Side-chain choices in a minibinder against PurS

Target, the bacterial phosphoribosylformylglycinamidine synthase subunit PurS: MKVRVTVMLKEGVLDPQGKAIDHALQTLGFPGVSDVRVGKIIELDVAGTDRAAVTKQAEKMASNLLANMVIEDFSVEVLA

Starting binder, a helical design of 80 residues: SKIVENILRHIPKYVEKYKNYFRKYGGELSELRKKYLIDNLKEHLEEMGKLLVAEDPSLKEEMEKLVEEYIKEVEDVANN

The two are predicted to dock like this:
């Protein structure tokens, strides 16, 4: 089954890469930008035919590796 | 500047999030997972440091020392 894991920083966590992008955009002539947030989308195939079981497996993958559980949240979607 | 003030306010909160996570879950983490999280923290603190130095170059040595000190604090918590 095809799975999408979306990873974003937790609310209130400073995004240094987002701040760097904000600065670069100001330099390139886009001064009306603020609060840039960078995340990642990880798509993978997970073996199985049970959507609930595949979801739980992908959540374990995310909590153990794909997301930094200190500063990031994730969500899992089975795309089928 | 506003960016410098924002980053300086967030660095100790950011470090404390890692320390609290290790206090709560450190006994359940493998040594590889601990290293992964600490390496990620170091990268993020270095990115914050680059933003500060870009705004105020006189902060370079202070920020490098501060990153080293914070990483040691987190390592001490993670390994106890």

The site lies largely on two target loops, one carrying G12, V13 and L14, the other L65, A67, N68, M69, V70 and I71. Neighbouring target helices add P16, K19, A20, S63 and N64. The binder meets this mix of nonpolar and polar groups with helices 1 and 2.

All structures and outcomes here are computed by a structural model, so they are plausible but experimentally untested. Each trial is compared with the reference, the best design up to that point. Target residues are always marked as such; all others belong to the binder.

Trial 1. Problem: N40, on helix 2, only grazes target N68. What does N40D do? Solution: The modelled interface is essentially unchanged, and the reference stays. D40 hydrogen-bonds to target N68 and H44 settles against target I71, but these additions bring no evident advantage.

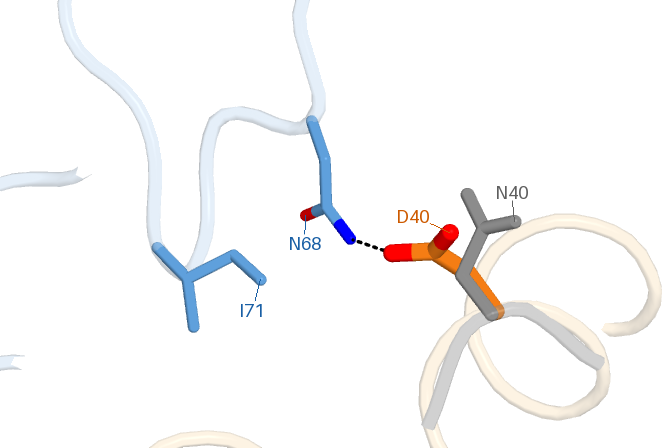
N40D near target N68 and I71, with the old side chain gray, the new one orange and target residues blue. Only one of the repeated predictions is pictured each time, with dashes for its possible hydrogen bonds; the discussion ignores those that don't recur across predictions.

Trial 2. Problem: I3, on helix 1, brushes target H23. How does I3E fare? Solution: It is predicted to stabilize the complex greatly and enters the reference. E3 forms a salt bridge with target K19, suggesting that a negative charge suits this edge of the site. Elsewhere, H44 gains contact with target I71, while L51 leaves target A20.

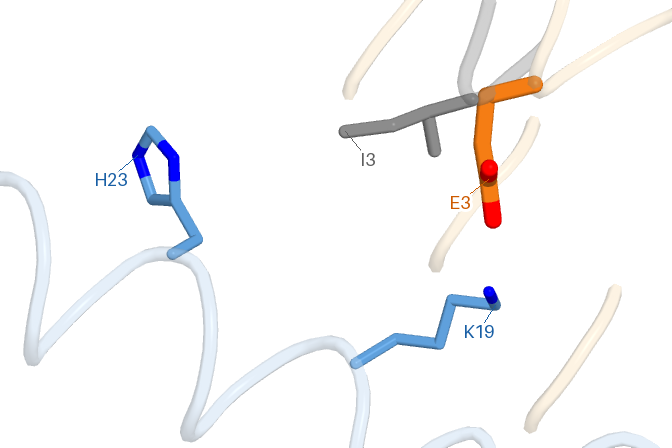
I3E beside target K19 and H23.

Trial 3. Problem: Y18, on helix 1, hydrogen-bonds to target N68 and lies against target V70 and I71. What follows from Y18S? Solution: The modelled interface deteriorates, so tyrosine stays. Serine scarcely reaches target V70. Although N40 picks up a hydrogen bond to target N68, this apparently cannot replace a ring that covers nonpolar surface while positioning a hydroxyl.

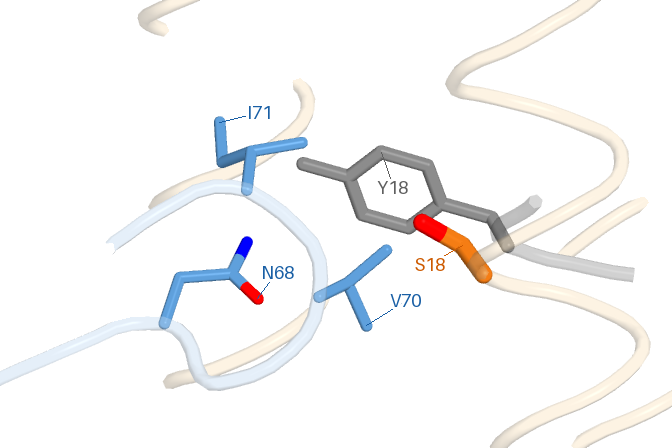
Y18S with target N68, V70 and I71.

Trial 4. Problem: Y36, on helix 2, rests on target L65 and hydrogen-bonds to its backbone. Does Y36M help or hurt? Solution: It is expected to help and is carried forward. Methionine keeps the packing without the hydrogen bond, while R33 trades a bond to the target N64 side chain for bonds to the backbone of target N64, L65 and A67. The slimmer, flexible neighbour may give arginine better access to this loop.

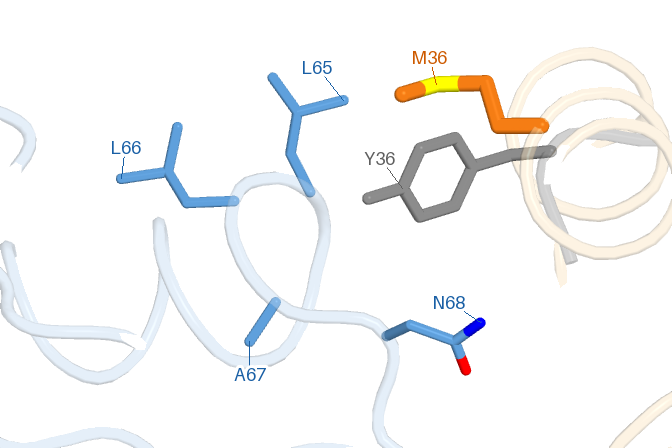
Y36M alongside target L65, L66, A67 and N68.

Trial 5. Problem: H44, on helix 2, hydrogen-bonds to the backbone of target L14 and leans on target P16. What happens with H44V? Solution: The mutation is predicted to destabilize the complex and is dropped. Valine makes only glancing contact with target P16, and R33 loses its bonds to target L65 and A67. A short side chain unable to hydrogen-bond probably fits poorly beside exposed backbone.

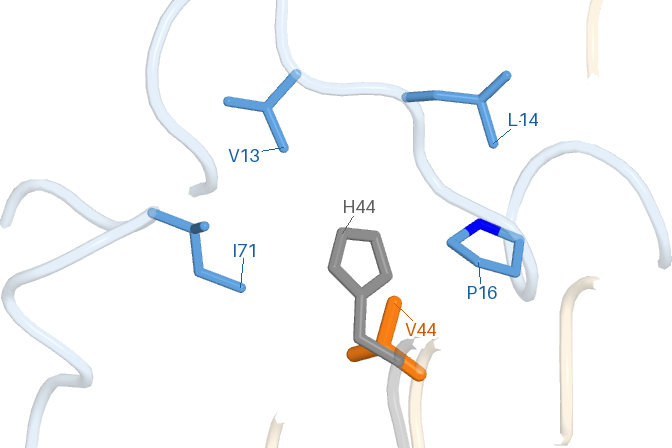
H44V among target V13, L14, P16 and I71.

Trial 6. Problem: Y14, on helix 1, contacts target V13 and L14 and hydrogen-bonds to the latter's backbone. What is the effect of Y14L? Solution: The modelled interface improves, giving a new reference. The leucine merely skims target I71, K17 now meets target V13, and R33 loses its bonds to target N64 and L65. These contacts do not explain the gain.

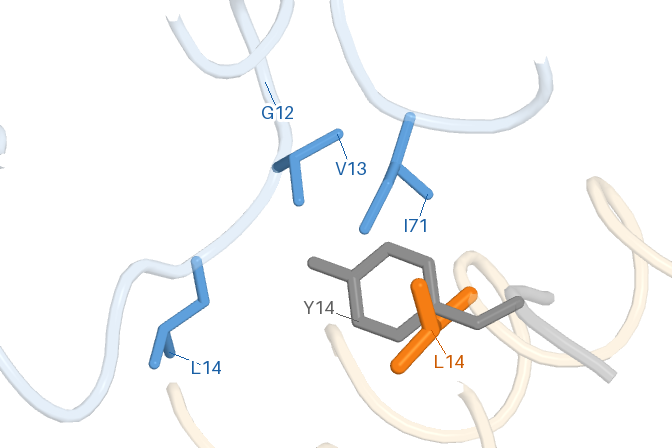
Binder Y14L with target G12, V13, L14 and I71.

Trial 7. Problem: M48, on helix 2, sits against target L14. How does the complex respond to M48G? Solution: The change is expected to hurt, and methionine remains. Glycine hardly contacts target P16, and K17 parts from target V13. Lost nonpolar packing and glycine's poor helix propensity are both likely costs.

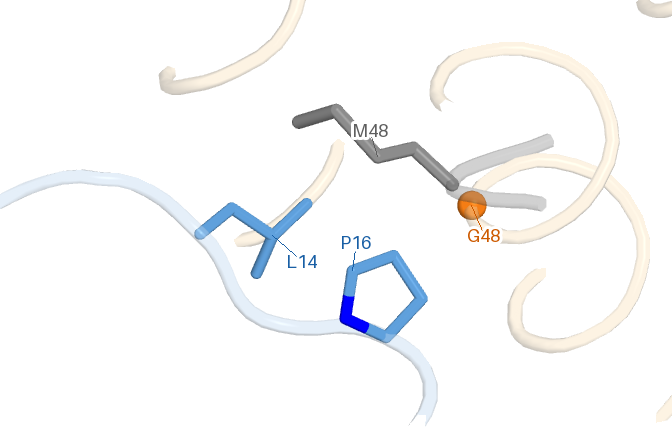
M48G opposite target L14 and P16.

Trial 8. Problem: In the current reference, E3 has only faint contact with target K19. What does E3Q change? Solution: Predicted stability is about the same, and E3 stays. Glutamine holds no persistent target contact. The earlier benefit at this position may therefore owe as much to replacing isoleucine with a polar residue as to the salt bridge.

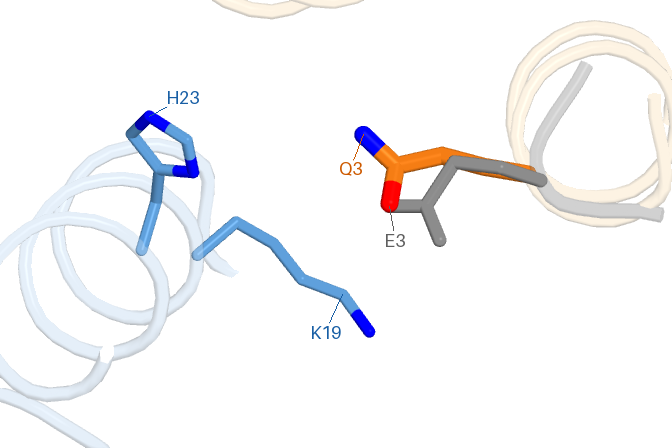
E3Q near target K19 and H23.

Trial 9. Problem: N40 lightly touches target N68, while the binder's L52 (helix 2) and I71 (helix 3) have no lasting target contact. What comes of N40D+L52I+I71V? Solution: The combination is predicted to stabilize the complex and becomes the reference. D40 hydrogen-bonds to target N68, R33 regains the backbone of target N64, and I52 and V71 remain off the interface. Internal packing may contribute, but no single mutation can be credited; N40D alone is neutral in an earlier background.

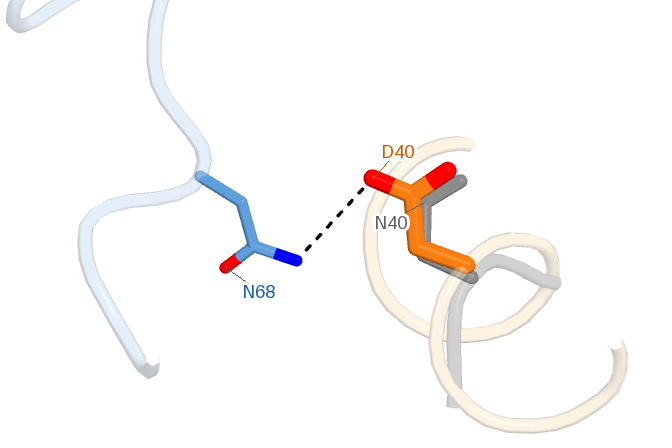
N40D facing target N68.

Trial 10. Problem: K17, on helix 1, lies along target V13. Where does K17A lead? Solution: It is expected neither to help nor to hurt, and is not kept. Alanine just brushes target V70, which L37 stops contacting. The lysine's packing appears dispensable.

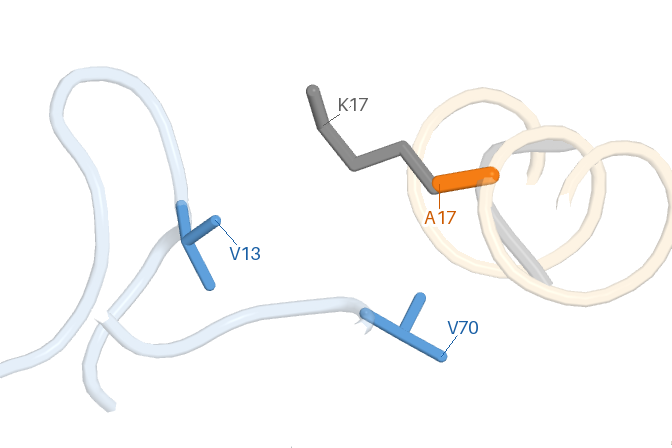
K17A with target V13 and V70.

Trial 11. Problem: On helix 2, R33 hydrogen-bonds to the backbone of target S63, N64 and A67, D40 bonds to target N68, and L51 touches target P16 and K19. What does R33N+D40N+L51M do? Solution: The modelled interface deteriorates, and the reference stands. M51 adds contact with target L14, but N33 and N40 only graze target N64 and N68, respectively. The lost hydrogen bonds probably outweigh the extra packing, though the individual effects cannot be separated.

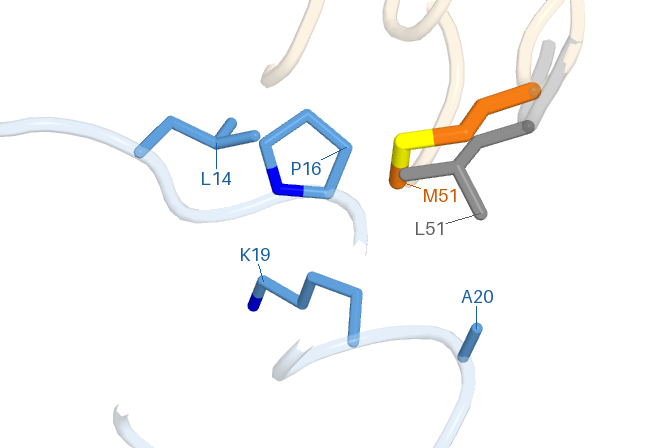
L51M beside target L14, P16, K19 and A20.

Trial 12. Problem: Y21, on helix 1, covers target M69 and V70, D40 bonds to target N68, and H44 engages target P16 and the backbone of target L14. How does Y21F+D40S+H44F fare? Solution: It is predicted to destabilize the complex severely and is discarded. F21 and S40 preserve their predecessors' contacts. F44 spreads across target L9, V13, L14, P16 and I71 but loses the backbone hydrogen bond. Burying that backbone without a partner is a plausible cause, although H44F is not tested alone.

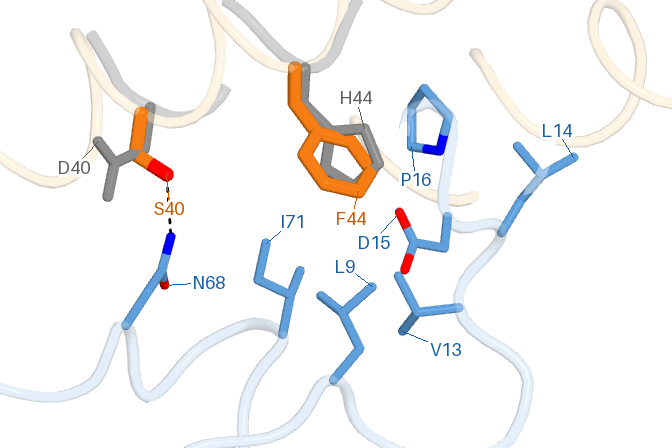
H44F and D40S with target L9, V13, L14, D15, P16, N68 and I71.

Trial 13. Problem: H10, on helix 1, rests against target L14. What results from H10E? Solution: The modelled interface holds about level, and H10 is retained. Glutamate contacts the same leucine, while K17 leaves target V13. This packing seems not to require a ring.

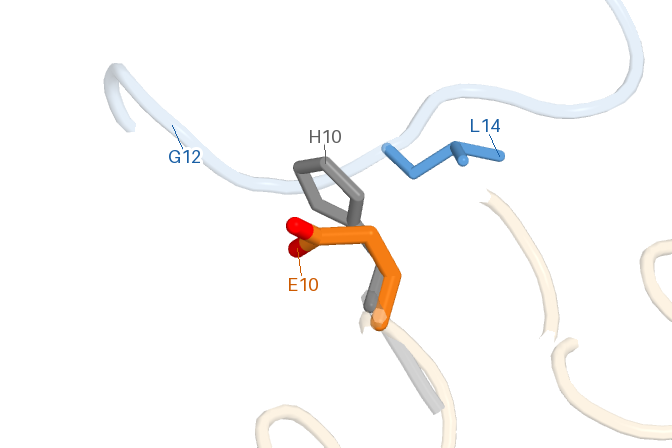
H10E near target G12 and L14.

Trial 14. Problem: Y21 lies over target M69 and V70, R33 bonds to the backbone of target S63, N64 and A67, and D40 pairs with target N68. What about Y21R+R33G+D40P? Solution: The set is expected to hurt greatly and is rejected. The binder cannot be placed reliably, so its new contacts are unknown. Glycine and proline may disrupt helix 2 as well as removing hydrogen-bonding groups, and arginine may suit the nonpolar patch poorly.

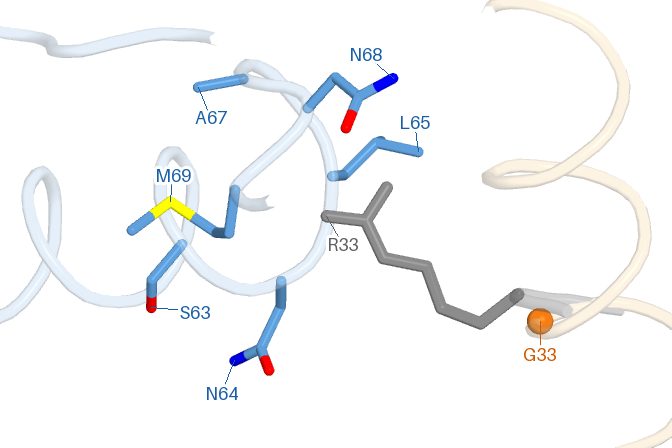
R33G, with the variant laid onto the earlier design's pose, beside target S63, N64, L65, A67, N68 and M69.

Trial 15. Problem: K17 still contacts target V13 in the reference. How does K17V compare? Solution: No clear change in stability is predicted, so lysine stays. Valine makes marginal contact with target V70 instead. Like alanine, it suggests a tolerant position.

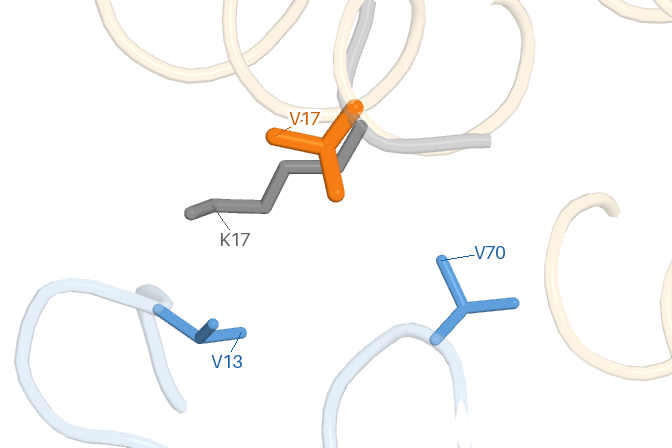
K17V alongside target V13 and V70.

Trial 16. Problem: N6, on helix 1, skims target L14 and K19. R33 bonds to the backbone of target S63, N64 and A67, and H44 to that of target L14 while touching target P16. What follows from N6W+R33Y+H44L? Solution: The modelled interface deteriorates, and the set is dropped. W6 meets target L14, while Y33 lies against target N64 and L65 and bonds to the backbone of target A67 and M69. L44 keeps target P16 but loses the hydrogen bond. That loss may matter, as in the other H44 replacements, but blame cannot be assigned to one mutation.

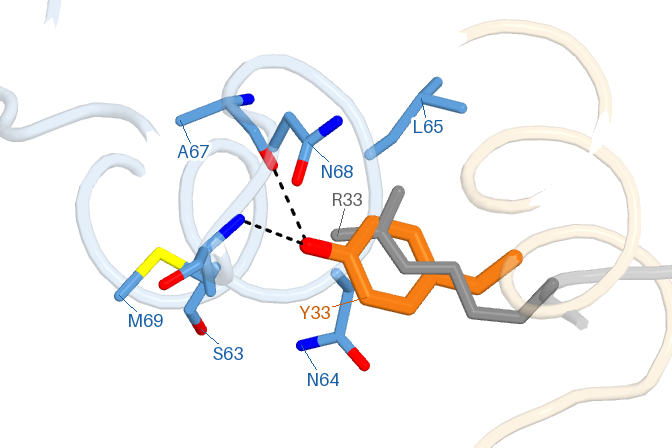
R33Y among target S63, N64, L65, A67, N68 and M69.

The best design overall is the reference from trial 9, carrying I3E+Y14L+Y36M+N40D+L52I+I71V. Its interface is modelled with confidence, and the complex is predicted to be far more stable than the starting one.

Final sequence: SKEVENILRHIPKLVEKYKNYFRKYGGELSELRKKMLIDDLKEHLEEMGKLIVAEDPSLKEEMEKLVEEYVKEVEDVANN

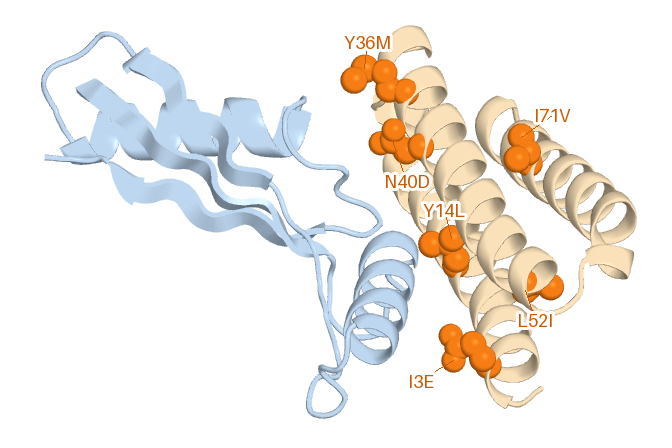
The whole final complex, with the target pale blue, the binder pale orange and side chains that differ from the start as orange spheres.

What does PurS want from a binder? The predictions favor nonpolar packing combined with hydrogen bonds to its loops. Aromatic Y18 and Y21, together with L37, cover target N68 to I71, and M48 and L51 cover target L14 and P16. Long, polar R33 and hydrogen-bonding H44 reach the target backbone, while Y18 and D40 bond to target N68. Methionine at binder position 36 and leucine at 14 are favored over tyrosine, and position 3 prefers a polar residue, either glutamate or glutamine. Positions 10 and 17 tolerate the replacements tried.

The predictions argue against shrinking Y18 or M48, making position 44 nonpolar, or putting glycine or proline into helix 2. Replacing R33 also looks unfavorable, although this, like proline, appears only in combinations. A side chain that touches more of the target does not necessarily give a better modelled interface.